The starting design is an antibody Fv directed at a type II toxin-antitoxin system VapC family toxin from Acidobacteriota. All structures here are modelled, and the effects on binding are computed from them rather than measured.

Target sequence: MKLLLDTHTFIWTVLNTRRLPKAALEAIQNENNDVYVSSVSYWEISIKSRLGKIDLYNLTTSDLIPSATEMGFISIGLLPDEAVSQDGLLENTHFDPFDRMLIWQAIQRNFVLVSRDPKFSKFQKFGLKLLWK

Starting design: VH: EVQLQESGPSLVKPSQTLSLTCSVTGDSNDDADWSWIRKFPGNKLEYMGYIYDEEDIHYHPSLKSRISITRDTSKNQYYLQLNSVTTEDTATYYCARNVLLYWGQGTSVTVSS VL: DIVLTQSPATLSVTPGDSVSLSCRASQSVYRFLHWYQQKSHESPRLLIKYASILQSGIPSRFSGSGSGTDFTLSINSVETEDFGMYFCQQFYSKTDTFGGGTKLEIK

Numbering runs sequentially along each chain, not by an antibody scheme. Target Arg18 forms salt bridges with heavy-chain Asp33 and light-chain Asp96, while target Arg19 pairs with heavy-chain Asp56. The heavy-chain CDR3 lies along the target loop bearing Asp55, Tyr57 and Asn58. Light-chain Phe32 and Tyr50 together cover a hydrophobic patch of target Val14, Leu15 and Leu59.

Problem: Up, down, or flat: predicted binding after heavy-chain Y52G and L101M?

Solution: Flat, so the starting design stays. Heavy-chain Gly52 gives up the tyrosine's packing against target Arg19, and Met101 on the same chain keeps target Tyr57 but loses Asn58. The pose shifts, and heavy-chain Asp53 replaces Asp56 as the salt-bridge partner of target Arg19, which may compensate.

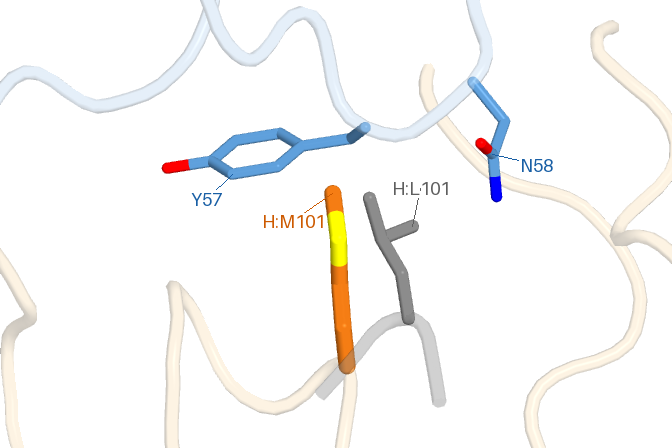
Heavy-chain L101M, with the old side chain gray, the new one orange, and target Tyr57 and Asn58 blue. Here and below, any dashes link polar atoms that lie close in one sampled model; the text counts only contacts that most of the models share.

Problem: If the best design so far acquires heavy-chain S35K and light-chain Y50D, which way does binding move?

Solution: Sharply downward, the prediction says. Light-chain Tyr50 normally hydrogen-bonds to the target Leu15 backbone and rests against Leu15 and Leu59, while heavy-chain Ser35 grazes target Arg18. The mutant cannot be placed reliably, but a carboxylate beside leucines and a lysine beside arginine are both plausible liabilities.

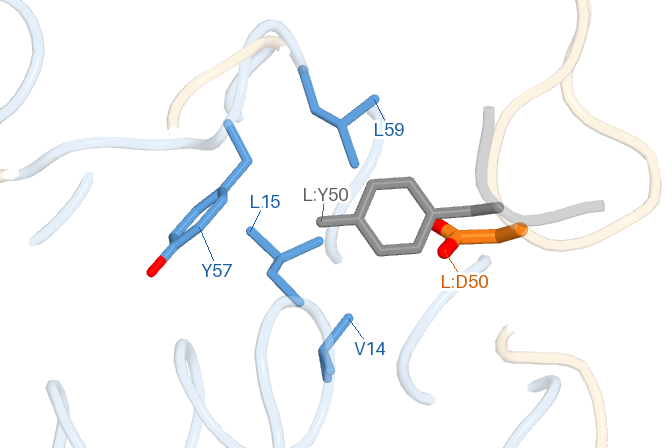
Light-chain Y50D, overlaid on the earlier pose, near target Leu15 and Leu59.

Problem: If you try heavy-chain D33E and light-chain S93G, what outcome do you anticipate?

Solution: A predicted improvement, and both mutations are carried forward. The longer heavy-chain Glu33 keeps the bonds to target Asn16 and Arg18 and adds a salt bridge to Arg19. Light-chain Gly93 makes a backbone hydrogen bond to target Arg18, which the serine hardly reaches. Either change could be responsible.

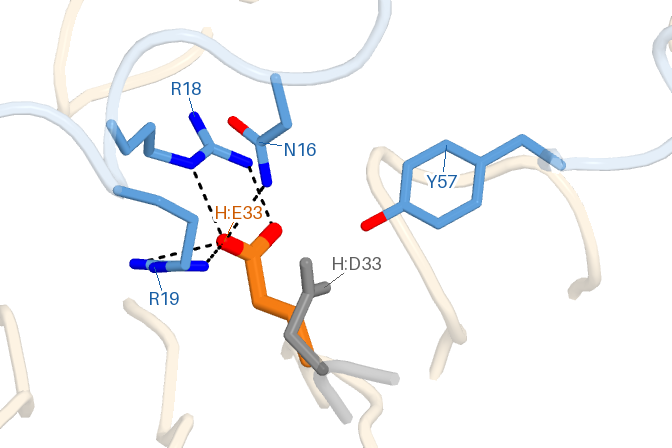
Heavy-chain D33E with target Asn16, Arg18 and Arg19.

Problem: Describe how the mutant with light-chain F91H and G93S binds compared with the best design so far.

Solution: It is predicted to bind more weakly. Light-chain His91, like the phenylalanine, only brushes target Leu15 and Arg18. Restoring the serine removes the backbone hydrogen bond to target Arg18, a possible cause, although the histidine may contribute.

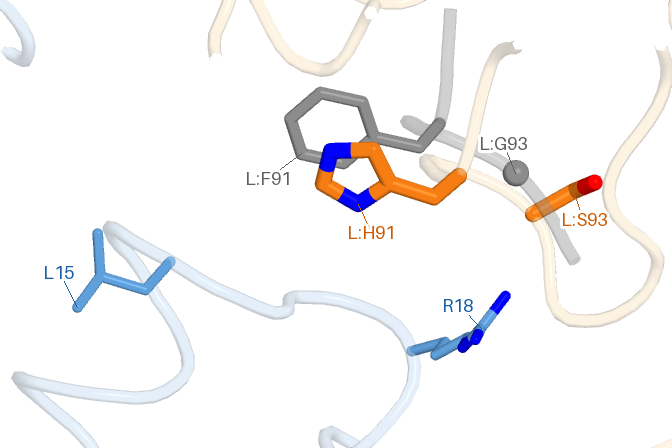
Light-chain F91H and G93S with target Leu15 and Arg18.

Problem: Is the mutant with heavy-chain Y52W and Y102A an improvement over the best design so far?

Solution: No, its predicted binding is on par, and it is not kept. Heavy-chain Trp52 lies against target Arg19 as the tyrosine does, while heavy-chain Ala102 loses the hydrogen bond to target Asn58. Elsewhere, gains and losses appear to cancel.

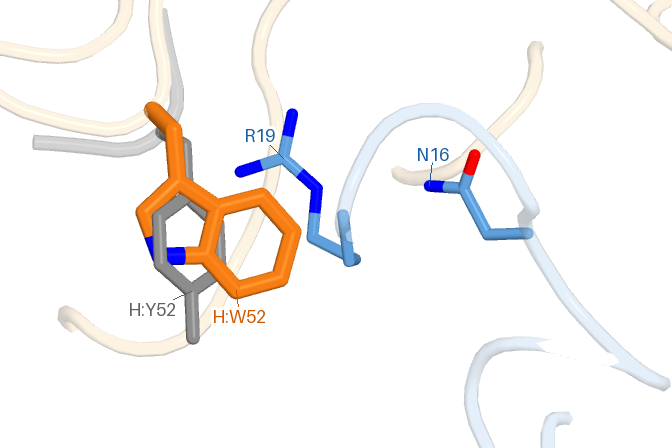
Heavy-chain Y52W with target Asn16 and Arg19.

Problem: Up, down, or flat: predicted binding after heavy-chain V99T and light-chain F91W?

Solution: Far down. Heavy-chain Thr99 still meets target Asn16 and Tyr57, and light-chain Trp91 gains a hydrogen bond to the target Leu15 backbone. However, light-chain Arg31 and Gly93 lose their hydrogen bonds to target Val14 and Arg18. The larger ring may displace its neighbours, or threonine may be too polar.

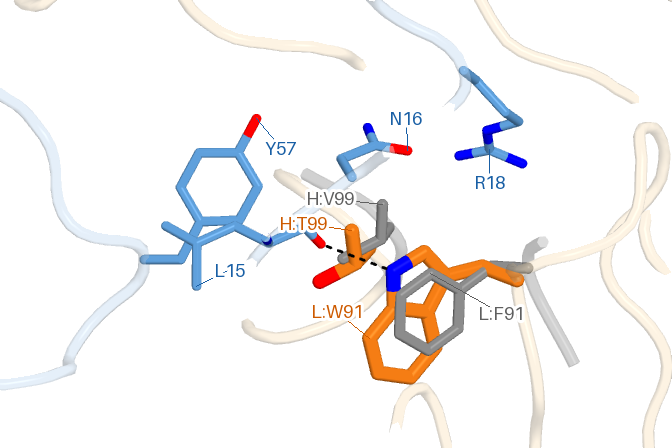
Heavy-chain V99T and light-chain F91W with target Leu15, Asn16, Arg18 and Tyr57.

Problem: Suppose the best design so far acquires light-chain F32Y and K94A. Which way does binding move?

Solution: Downward, by prediction. Light-chain Tyr32 hydrogen-bonds to the target Thr13 backbone but abandons the phenylalanine's packing against target Val14 and Met71, perhaps a poor trade on a hydrophobic surface. Light-chain Ala94, like the lysine, scarcely contacts target Arg18.

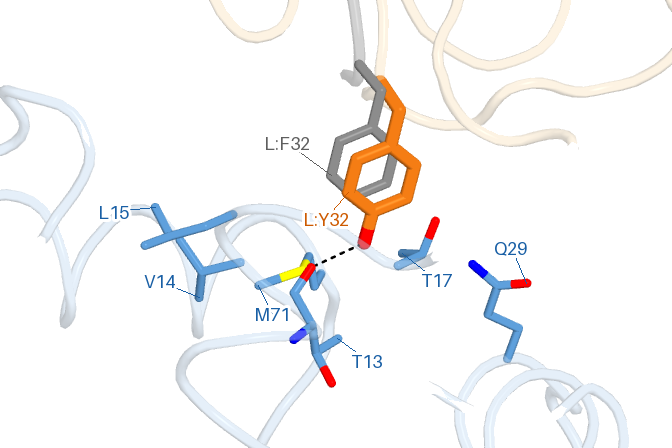
Light-chain F32Y with target Thr13, Val14, Thr17 and Met71.

Problem: What do you anticipate for binding if you try heavy-chain Y102G and light-chain R31F?

Solution: A large predicted decline. Light-chain Phe31 keeps the arginine's packing but loses its salt bridge to target Glu70 and its hydrogen bond to the Val14 backbone. Heavy-chain Gly102 releases target Asn58, and heavy-chain Val99 loses its packing, so the glycine may also loosen that binder loop.

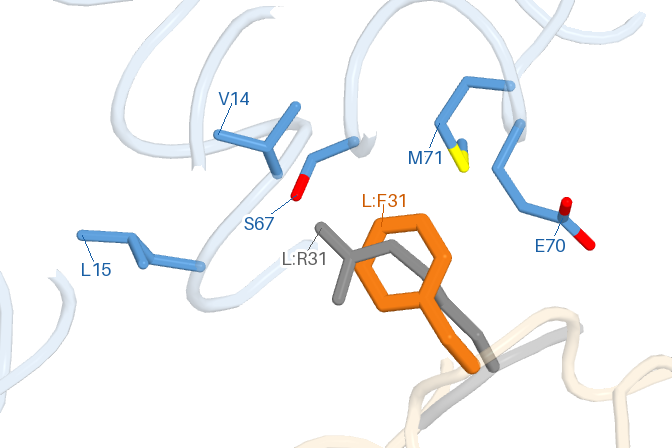
Light-chain R31F with target Val14, Ser67, Glu70 and Met71.

Problem: Describe how the mutant with light-chain Y50M and Y92Q binds relative to the best design so far.

Solution: Far more weakly, as computed. The original tyrosines hold target Leu15 and Leu59, and Thr17 and Gln29, respectively. No dependable pose emerges, so the new contacts are unknown. Both mutants lacking light-chain Tyr50 fare this way, suggesting that its ring matters, though neither isolates it.

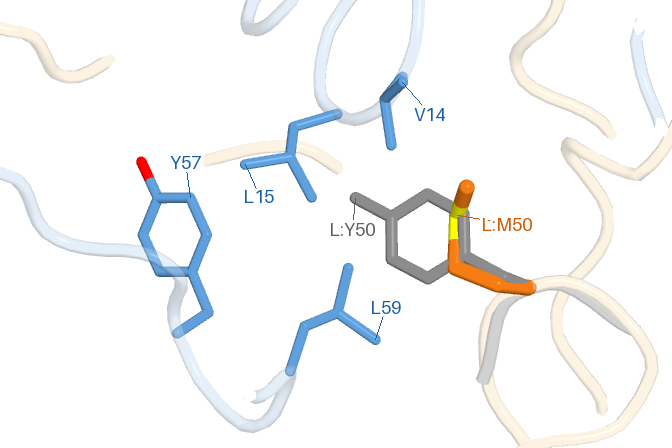
Light-chain Y50M, overlaid on the earlier pose, near target Leu15 and Leu59.

Problem: Do heavy-chain L101W and light-chain K49Y improve on the best design so far?

Solution: No, they are a large predicted step backward. Both rings keep the earlier contacts along target Tyr57 to Leu59 and add packing against Asn58. Yet heavy-chain Arg97 and Tyr102 lose their bonds to target Asp55 and Asn58. Crowding is possible, but the contacts do not explain so large a drop.

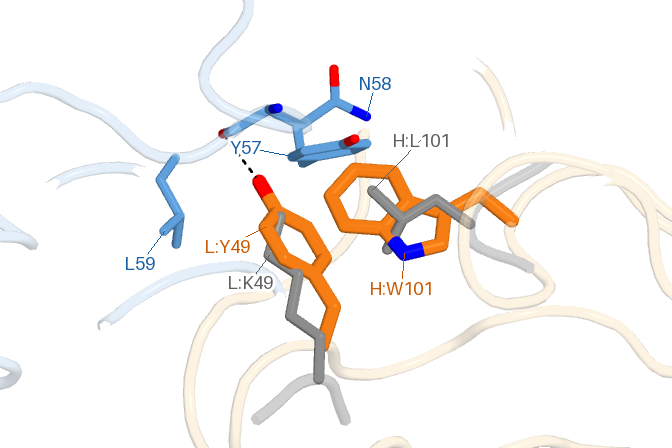
Light-chain K49Y and heavy-chain L101W with target Tyr57, Asn58 and Leu59.

Problem: Up, down, or flat: predicted binding after heavy-chain N98G and light-chain F32L?

Solution: Flat, and neither is retained. Heavy-chain Gly98 exchanges contacts with target Asp55 and Tyr57 for a backbone hydrogen bond to Arg18. Light-chain Leu32 settles on target Leu15 instead of Val14, Thr17 and Met71. Remaining hydrophobic may be what makes the leucine tolerable.

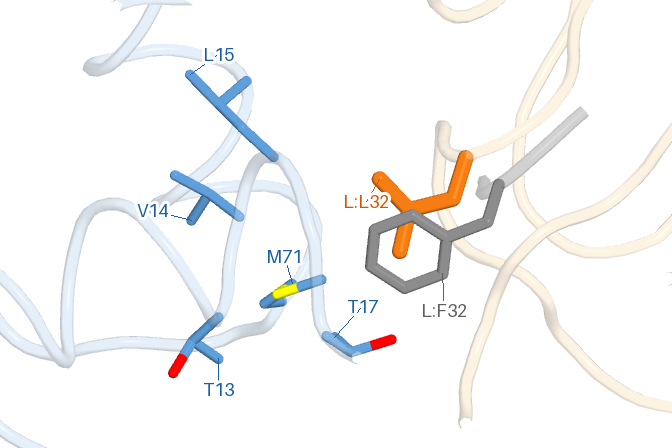
Light-chain F32L with target Val14, Leu15, Thr17 and Met71.

Problem: If the best design so far takes on heavy-chain Y52V and light-chain Y30E, where does binding go?

Solution: It is expected to fall. Heavy-chain Val52 still meets target Arg19, but light-chain Glu30 only skims target Gln29, where the tyrosine packs. Since other mutants tolerate changes at heavy-chain position 52, the glutamate is the likelier cause.

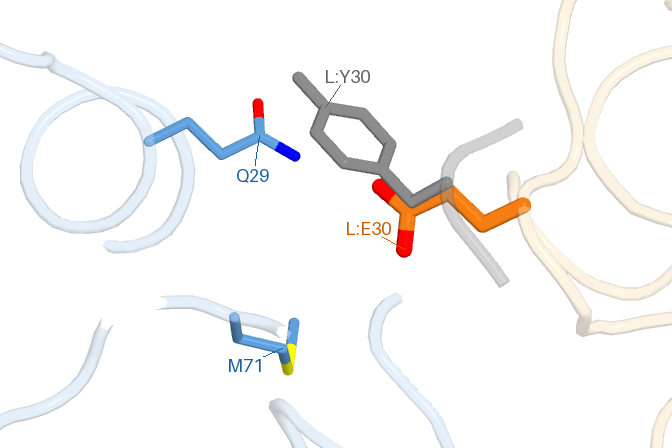
Light-chain Y30E with target Gln29 and Met71.

Problem: If you try heavy-chain V99W and light-chain R31Y, what outcome do you anticipate?

Solution: A steep decline in predicted binding. Light-chain Tyr31 preserves the hydrogen bond to the target Val14 backbone but cannot form the salt bridge to Glu70. Heavy-chain Trp99 stays against target Asn16 and Tyr57, yet heavy-chain Glu33 loses its bond to that asparagine, possibly through crowding.

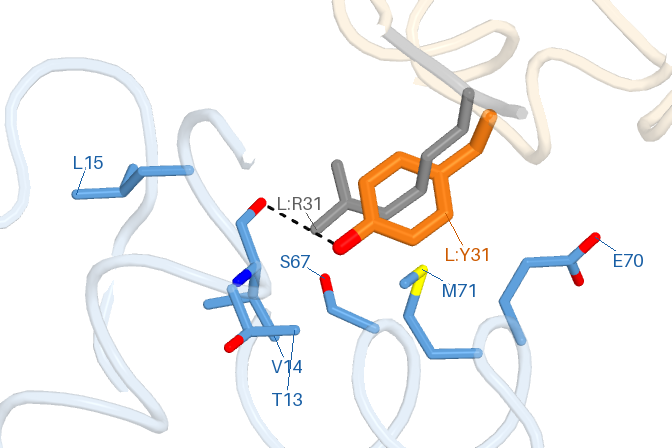
Light-chain R31Y with target Val14, Ser67, Glu70 and Met71.

Problem: Describe how the mutant with heavy-chain E33D and light-chain K94Y binds compared with the best design so far.

Solution: It is predicted to bind more tightly, and both mutations are carried forward. Where the lysine only grazes target Arg18, light-chain Tyr94 lies against target Arg18, Lys22 and Leu25 and hydrogen-bonds to the backbone of Leu20 and Lys22. Heavy-chain Asp33 gives up the salt bridge to target Arg19, but heavy-chain Ser35, Tyr47 and Tyr50 gain contacts with target Arg18.

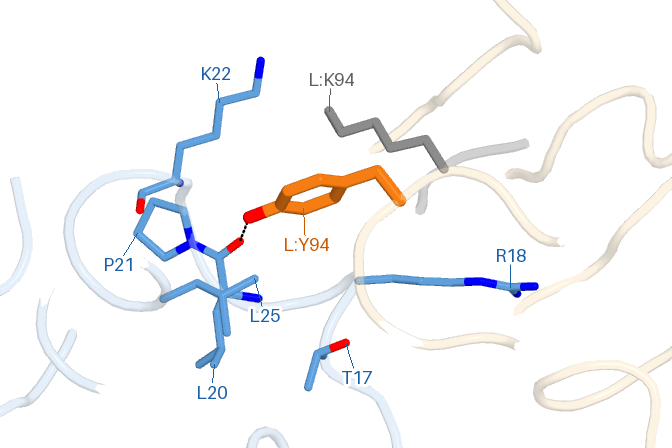
Light-chain K94Y with target Arg18, Leu20, Lys22 and Leu25.

Problem: Is the mutant with heavy-chain N98V and light-chain G93D an improvement over the best design so far?

Solution: No, it is a major predicted setback. Heavy-chain Val98 keeps the packing against target Tyr57. Light-chain Asp93 loses the glycine's backbone hydrogen bond, by now made to target Thr17, suggesting that a charged side chain fits poorly at this close approach.

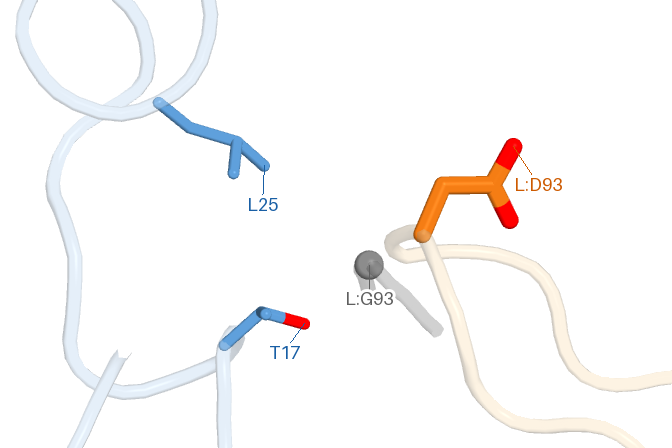
Light-chain G93D with target Thr17 and Leu25.

Problem: Up, down, or flat: predicted binding after heavy-chain L101I and light-chain Y94K?

Solution: Down. Heavy-chain Ile101 meets target Tyr57 as the leucine does. Light-chain Lys94 hydrogen-bonds to the target Arg18 backbone but forfeits the tyrosine's hold on target Leu20, Lys22 and Leu25, which probably explains the decline.

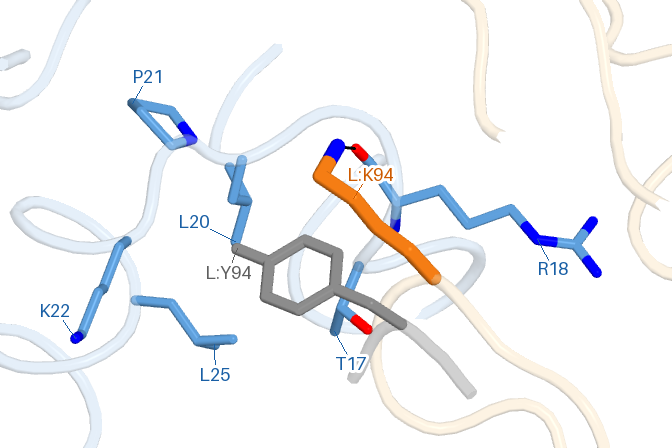
Light-chain Y94K with target Arg18, Leu20, Lys22 and Leu25.

The best design overall is the mutant produced by heavy-chain E33D and light-chain K94Y. Because E33D restores the original aspartate, it differs from the start only by light-chain S93G and K94Y. Its predicted binding is far better than the starting design's, and its interface is modelled with confidence.

Final design: VH: EVQLQESGPSLVKPSQTLSLTCSVTGDSNDDADWSWIRKFPGNKLEYMGYIYDEEDIHYHPSLKSRISITRDTSKNQYYLQLNSVTTEDTATYYCARNVLLYWGQGTSVTVSS VL: DIVLTQSPATLSVTPGDSVSLSCRASQSVYRFLHWYQQKSHESPRLLIKYASILQSGIPSRFSGSGSGTDFTLSINSVETEDFGMYFCQQFYGYTDTFGGGTKLEIK

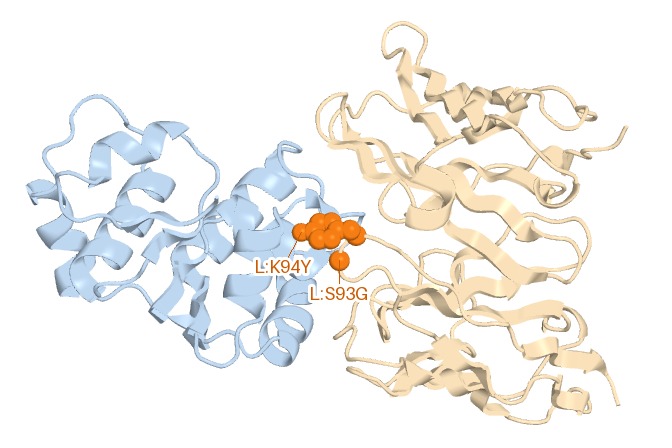
The final complex, with the target pale blue, the binder pale orange, and light-chain S93G and K94Y marked by orange spheres.

The predictions favor a binder that surrounds target Arg18 with carboxylates, at heavy-chain 33 and light-chain 96, and with tyrosines, at heavy-chain 47 and 50 and light-chain 94. That last tyrosine also reaches target Leu25 and the nearby backbone, while glycine at light-chain 93 appears to allow a close backbone approach. The hydrophobic patch around target Leu15 suits tyrosine at light-chain 50 and a nonpolar side chain at light-chain 32. Modest aliphatic residues are favored at heavy-chain 99 and 101, as are tyrosine and arginine at light-chain 30 and 31, near target Glu70. Heavy-chain 52 seems more forgiving.

The predictions disfavor acidic residues at light-chain 30, 50 and 93, aromatics at light-chain 31, and added bulk at heavy-chain 99 and 101 or light-chain 49 and 91. Because the mutations come in pairs, each single-position preference remains an inference.